# Side-chain swaps in an antibody Fv directed at L-2-amino-thiazoline-4-carboxylic acid hydrolase

The target was L-2-amino-thiazoline-4-carboxylic acid hydrolase from Leptospiraceae. Its site comprised strands bearing acidic and aliphatic side chains, along with parts of helices and several loops carrying basic residues.

Target sequence: MKEGKSEKPIRQLEEIEKEEIRDLLNAGWMTHDAMWFSHCVAEFGIEQTNRINRAAVRSMAAIEAKRIKKLLGMRTVESYDEIRHFVTTGFGLIRGSFMRFEFDFPGDNLFVWNVPRCFAHDGVKRLGQIERYECGIVERIIGWFEALGIGYSIDPAPNGCLMHRQGKCEMIIRLQAS

Starting Fv: VH: EVQLQESGPSLVKPSQTLSLTCSVTGDSGEDNYLSWIRKFPGNKLEYMGYINDGDITYYHPSLKSRISITRDTSKNQYYLQLNSVTTEDTATYYCARSNLKYWGQGTSVTVSS VL: DIVLTQSPATLSVTPGDSVSLSCRASQSIGLFLHWYQQKSHESPRLLIKYATARVSGIPSRFSGSGSGTDFTLSINSVETEDFGMYFCQQSREFPYTFGGGTKLEIK

Modelled complex:
Amino acid sequence: MKEGKSEKPIRQLEEIEKEEIRDLLNAGWMTHDAMWFSHCVAEFGIEQTNRINRAAVRSMAAIEAKRIKKLLGMRTVESYDEIRHFVTTGFGLIRGSFMRFEFDFPGDNLFVWNVPRCFAHDGVKRLGQIERYECGIVERIIGWFEALGIGYSIDPAPNGCLMHRQGKCEMIIRLQAS
Amino acid sequence: EVQLQESGPSLVKPSQTLSLTCSVTGDSGEDNYLSWIRKFPGNKLEYMGYINDGDITYYHPSLKSRISITRDTSKNQYYLQLNSVTTEDTATYYCARSNLKYWGQGTSVTVSS
Amino acid sequence: DIVLTQSPATLSVTPGDSVSLSCRASQSIGLFLHWYQQKSHESPRLLIKYATARVSGIPSRFSGSGSGTDFTLSINSVETEDFGMYFCQQSREFPYTFGGGTKLEIK
């Protein structure tokens, strides 16, 4: 007498794919992060929230980079090819399907960062705070480079939200690779 | 294997509205912006504007009062409207994708009475 | 608006020659400079992105150099299929702009 056998199928945990679990966990983490940001804005205003958010992302990214380096078994991340492998694989490990980051390693120690649609831009715009928002999303990648001892320069500077100011979030990062 | 095709009228009378469609097919994988570019007689290219994945548009300042770029994601089509055209709007119009890596064939538009 | 000035306006060469096409920006655009080829009755074709990065499928005889305000497209040993218009384009600041073009023609 198992009711509902011919009813709408209900999935069991074992029927949930690993990618679905990863996406759910990533969405949950990002939702928590967005709610923290929103409540910080309500309590402290956008200016202080920007500083807190960017500091938190940098600290997390530093820890994350070391974990990823260890997971990948990489003794060094110094050459352009090593940096490309670390970044490409690292994003493959942590991105959810909703993270629409694009990047390219076109050569000549260049790394191109491109965000065709940014969940942070959309969320902060709905909060009415986008004019004074300072981007925390790119801080994760910067935090990786700094934790790994990789020199870099960024053009244009990621001040404010490039998506909001220019309608296109694209940055060229010149890496000081060996 | 991204393919773009512009369609619309080849002749438009002054003061009318020019309406063009860009149909996109194929897997772009990297597409984030759809741009409209035009080439005037004499080989001068002008970047008219673009629309991103969030429906945010950016228009060349000289066109801002007359231009509209929109899209229908269900049809994977993008639309250009240019109001109050003059003979100076005579050009070949292109749509382009993936930071101008993929271009349509272009459609020639003549504005003449 | 950032003005891109291309020189020369016309470059007449024989197949096998090597040439350099210049693009100068009115203010620094870093590496946000791209090169296109347009042959008669064809759409523009992206050759070089970000000043120096050759696009996949573009012959190795094409190369780009420069940064800031001065950029060069070099074609080593011009082939008959290379004749046509060449444009530079900046994506540093909106409105994005194109240079006036250089016509590469057979002598």

Binder residues are marked HC (heavy chain) or LC (light chain), and unmarked residues belong to the target. Numbering is sequential along each chain. The structures and effects on binding are a prediction model's presumably reasonable guesses, and none was measured. Each trial altered the best design so far, termed the parent, and was compared with it.

## Trial 1: LC L31->R

LC L31, in CDR-L1, rested against the hydrophobic L110 and I172. With arginine in its place, the design underperformed in silico, and the parent was kept. The arginine still touched L110 and formed a salt bridge with D108, but it lost I172 and lay near R174. Reduced packing and repulsion between like charges probably outweighed the new bridge.

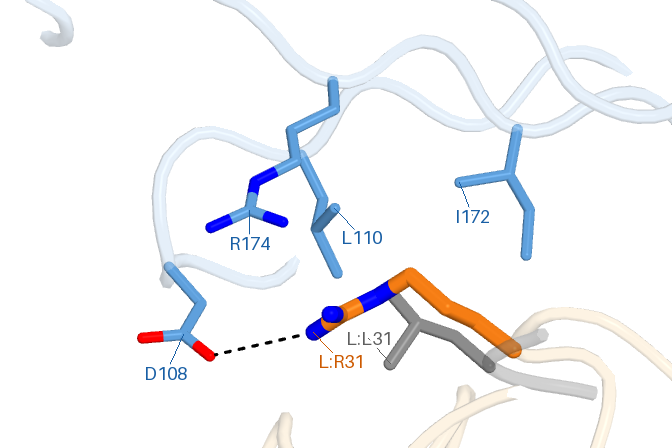
LC L31->R beside target D108, L110, I172 and R174, with the old side chain gray, the new one orange and target residues blue. Dashes in these pictures mark polar contacts in a single prediction; the text follows the consensus of the predictions, so the two can differ.

## Trial 2: LC Y50->E

Glutamate replaced LC Y50, a CDR-L2 tyrosine that lay across V112, E170 and I172 and hydrogen-bonded to E170. The variant was far less likely to bind, by the model, and was discarded. It could not be placed reliably on the target, plausibly because the swap removed a packing ring and brought a negative charge toward E170.

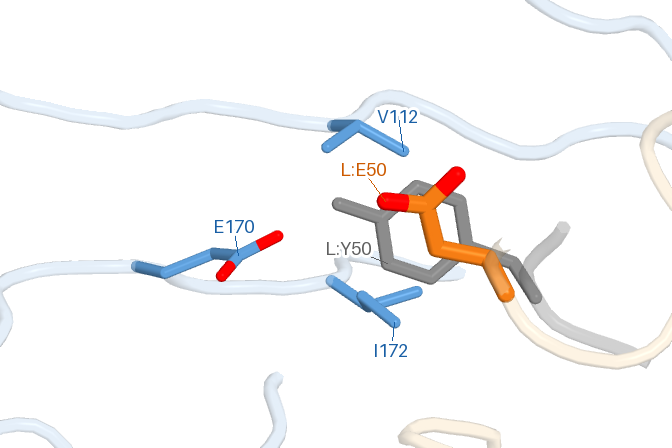
LC Y50->E with target V112, E170 and I172.

## Trial 3: HC E30->S and HC D31->N

Two CDR-H1 acids were exchanged for neutral polar residues. HC E30 had only grazed E102, and HC D31 had brushed R100 and E102. The pair proved superior by the score and was carried forward. HC S30 remained marginal, while the backbone of HC N31 hydrogen-bonded to E102. Less negative charge near E102 may have helped, although neither swap can be credited alone.

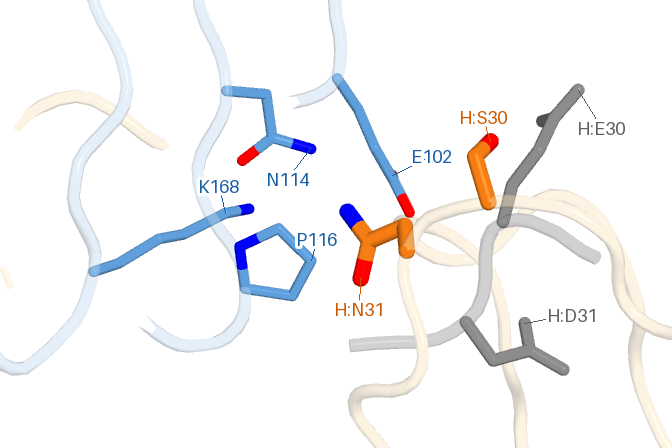
HC E30->S and HC D31->N with target E102, N114, P116 and K168.

## Trial 4: LC R92->D

This swap reversed the charge of LC R92, which formed a salt bridge from CDR-L3 to D155. The result was expected to be a much weaker binder, so arginine stayed. No dependable model of the complex emerged. An attractive pair had presumably become two carboxylates that repelled each other.

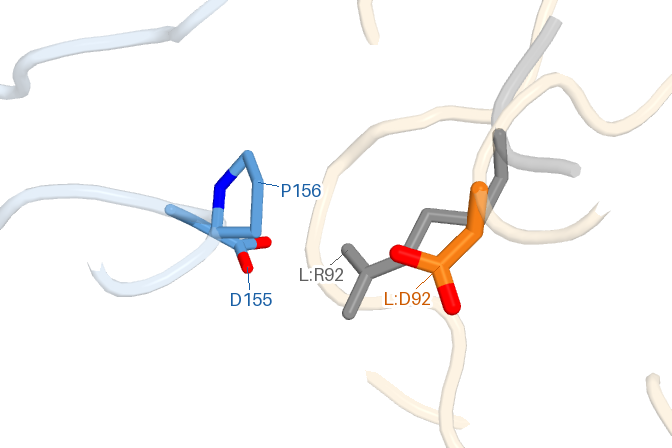
LC R92->D beside target D155 and P156.

## Trial 5: HC Y33->D

HC Y33 of CDR-H1, packed against P116 and K168, was changed to aspartate. This design outperformed the parent in silico and replaced it. The aspartate scarcely reached either residue, and HC Y58 lost its contacts with Q166 and G167. However, HC N31 gained packing and a side-chain hydrogen bond with E102, and LC F94 met G167. Removing the bulky ring may have let the Fv settle differently, with the benefit arising elsewhere in the interface.

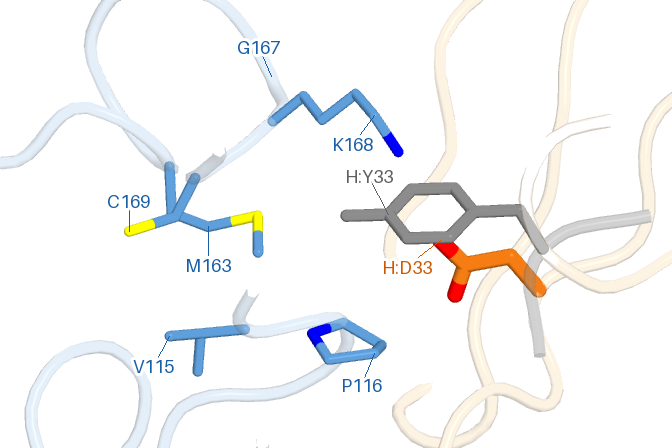
HC Y33->D among target residues including P116, G167 and K168.

## Trial 6: HC S30->R and LC F32->W

Larger side chains were introduced at HC S30, by now hydrogen-bonded to R95, and LC F32, which covered D155, P156, E170 and I172. By the model, the variant was about as likely to bind as the parent, which was retained. HC R30 traded the R95 bond for one from its own backbone to R100. LC W32 preserved the packing, added M171 and hydrogen-bonded to D155. The swaps may have offset each other, or both may have mattered little.

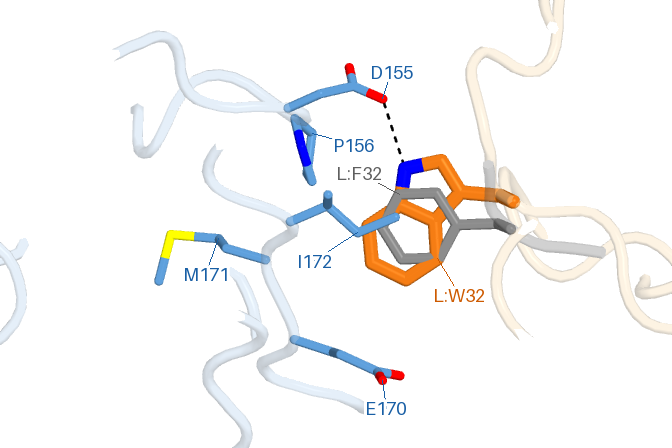
LC F32->W with target D155, P156, E170, M171 and I172.

## Trial 7: LC F94->M

Methionine took the place of LC F94, a CDR-L3 residue lying against G167 and K168. A stronger binder was expected, and the swap was adopted. Methionine touched the same residues, so the contacts did not explain the gain. Its flexible chain perhaps fitted this loop better than a rigid ring.

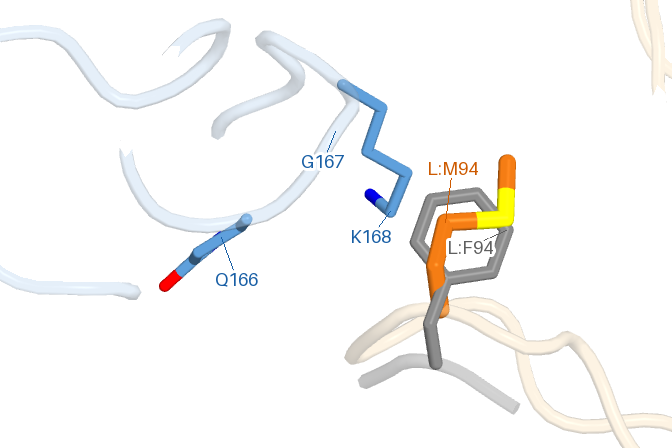
LC F94->M near target Q166, G167 and K168.

## Trial 8: HC S30->G and HC N32->Q

Glycine replaced HC S30, the hydrogen-bond partner of R95, and glutamine replaced HC N32, which lightly touched R100. The combination was inferior by the score and was dropped. Glycine merely skimmed E102, glutamine found no consistent partner, and HC N31 bonded to E102 through its backbone instead of its side chain. Disturbed hydrogen bonding along CDR-H1 was a likely cause, though the two swaps were not separated.

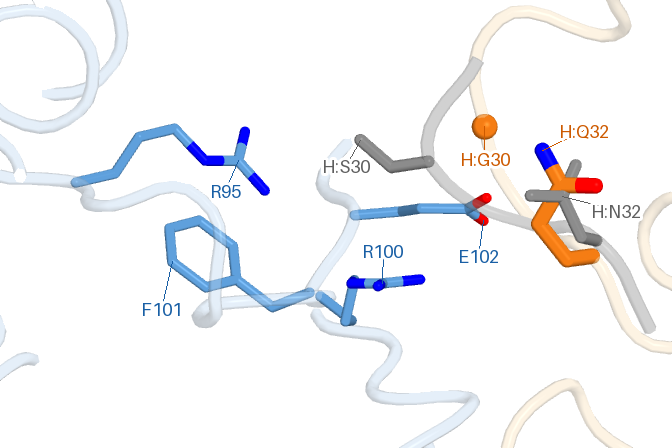
HC S30->G and HC N32->Q with target R95, R100, F101 and E102.

## Trial 9: HC I56->T and LC E93->I

Both swaps concerned the periphery, where HC I56 made faint contact with D122 and LC E93 with K168. The new design was more likely to bind, by the model, and became the parent. HC T56 only brushed H121 and D122, and LC I93 had no lasting target contact. These contacts revealed neither the reason for the gain nor which swap supplied it.

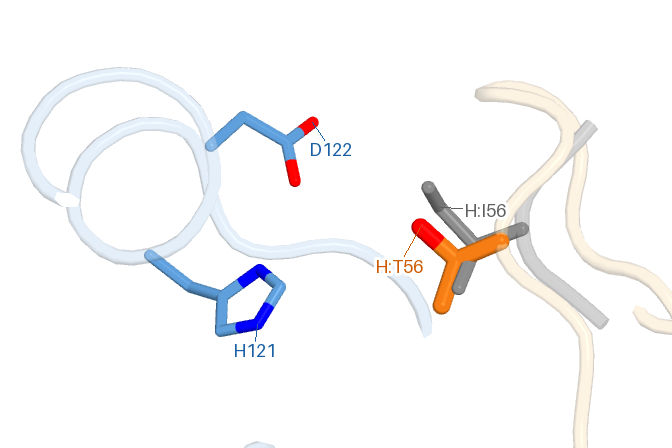
HC I56->T beside target H121 and D122.

## Trial 10: HC D53->P

HC D53, in CDR-H2, formed salt bridges with R100 and R117, and its backbone hydrogen-bonded to R117. The proline variant underperformed in silico and was not kept. Proline lay against R100 and P116. Elsewhere, HC D33 gained a salt bridge with K168 and LC K49 reached P106, while HC N31 lost packing against E102 and P116. The gains apparently could not replace an acid held by two arginines.

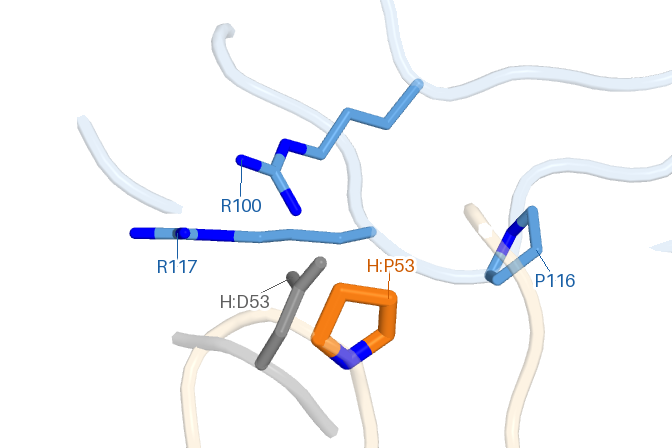
HC D53->P with target R100, P116 and R117.

## Trial 11: HC S30->Q and HC G54->E

HC S30, bonded to R95, was lengthened to glutamine, and HC G54, which just reached R117, became glutamate. By the score the variant was far inferior, leaving the parent in place. HC Q30 contacted E102 and hydrogen-bonded to the F103 backbone, while HC E54 formed salt bridges with R100 and R117. Yet HC Y50 and HC N52 lost their bonds to the backbones of G167 and P116, respectively, and HC N31 no longer packed against P116. Either longer side chain may have displaced the heavy-chain loops, and glycine may have allowed a turn that glutamate disfavored.

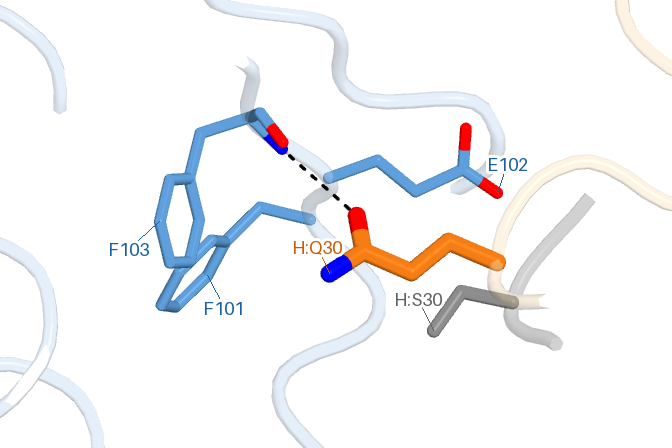
HC S30->Q near target F101, E102 and F103, with the old binder superimposed on the new pose.

## Trial 12: HC Y50->D and LC F32->L

Two aromatic residues were replaced together. HC Y50 had hydrogen-bonded to the G167 backbone, and LC F32 had covered D155, P156, E170, M171 and I172. Binding became much less likely, by the model, and both rings were retained. The prediction offered no trustworthy arrangement of the complex. Aspartate was perhaps too short to reach G167, or leucine too small to cover its patch, but their shares of the loss were unresolved.

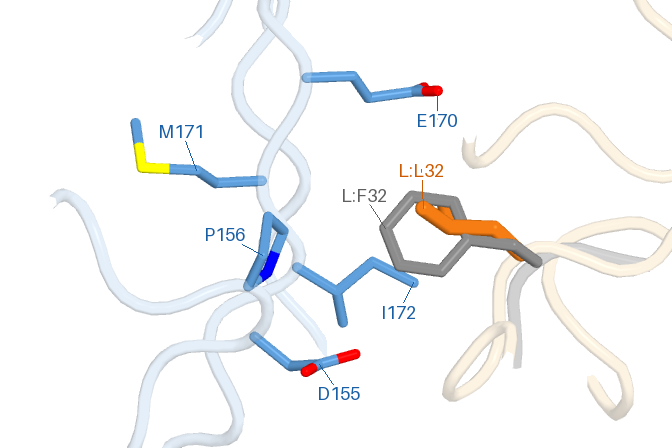
LC F32->L with target D155, P156, E170, M171 and I172.

## Trial 13: HC N99->H

Histidine was substituted for HC N99, a CDR-H3 residue in marginal contact with N114 and E170. The design was expected to be a weaker binder and was set aside. Histidine hydrogen-bonded to E102 and N114 and pressed against the latter, but HC N31 lost its E102 bond and its packing with P116. The two binder residues may have competed for E102.

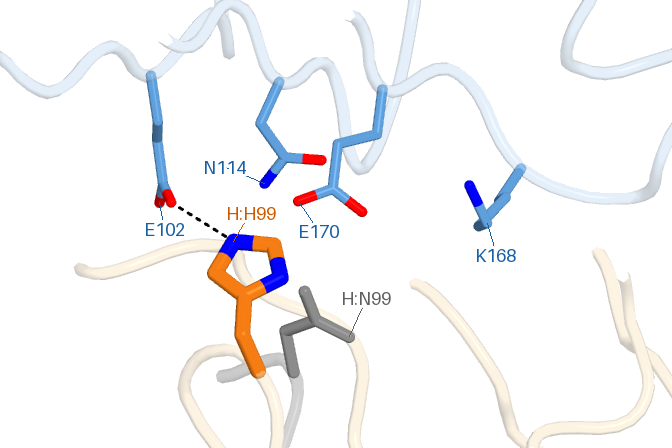
HC N99->H with target E102, N114, K168 and E170.

## Trial 14: LC R92->I

LC R92, paired with D155 and resting on P156, was changed to isoleucine. This variant underperformed greatly in silico and was rejected. LC I92 and LC M94 hydrogen-bonded to Q166 through their backbones, LC I93 packed against it, and LC M94 left K168. Since both an acidic and a neutral replacement fared badly, the salt bridge to D155 itself probably mattered.

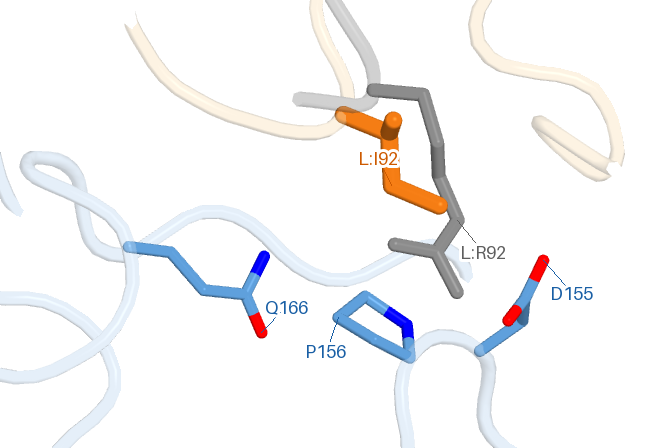
LC R92->I with target D155, P156 and Q166.

## The design carrying the retained swaps

The best design came from trial 9 and combined HC E30->S, HC D31->N, HC Y33->D, HC I56->T, LC E93->I and LC F94->M. It was far superior to the starting Fv by the score, and its interface was predicted with confidence.

Final Fv: VH: EVQLQESGPSLVKPSQTLSLTCSVTGDSGSNNDLSWIRKFPGNKLEYMGYINDGDTTYYHPSLKSRISITRDTSKNQYYLQLNSVTTEDTATYYCARSNLKYWGQGTSVTVSS VL: DIVLTQSPATLSVTPGDSVSLSCRASQSIGLFLHWYQQKSHESPRLLIKYATARVSGIPSRFSGSGSGTDFTLSINSVETEDFGMYFCQQSRIMPYTFGGGTKLEIK

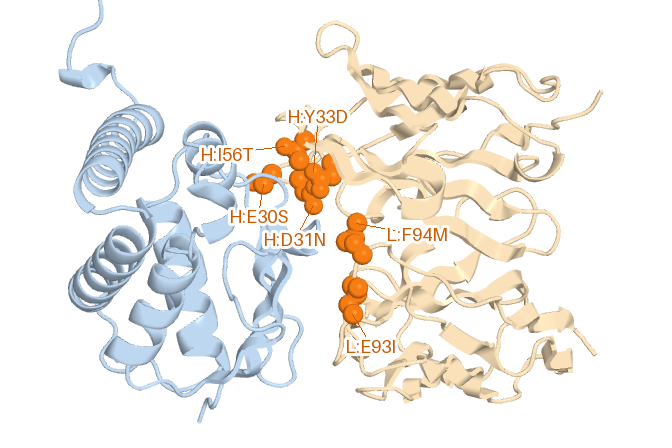
The whole final complex, with the target pale blue, the binder pale orange and side chains that differ from the start as orange spheres.

On the light chain, the predictions favored hydrophobic cover around I172, supplied by leucine at LC 31, an aromatic ring at LC 32 and tyrosine at LC 50. They strongly favored arginine at LC 92 opposite D155, and preferred methionine to phenylalanine at LC 94. LC K49 also paired with D104 but was never varied.

On the heavy chain, they favored aspartate at HC 53 facing R100 and R117, aspartate over tyrosine at HC 33, and small neutral polar residues at HC 30 and HC 31 near R95 and E102. HC Y50 and HC N52 supplied hydrogen bonds to the target backbone. The evidence for LC 32, HC 30, HC 31 and HC 50 came only from paired swaps, and HC 52 was untested.

The predictions disfavored acids at LC 50 and LC 92, which faced target acids, and arginine at LC 31 near R174. They also disfavored swaps that added new contacts at the expense of the hydrogen bonds made by HC N31, HC Y50 and HC N52 in the best design.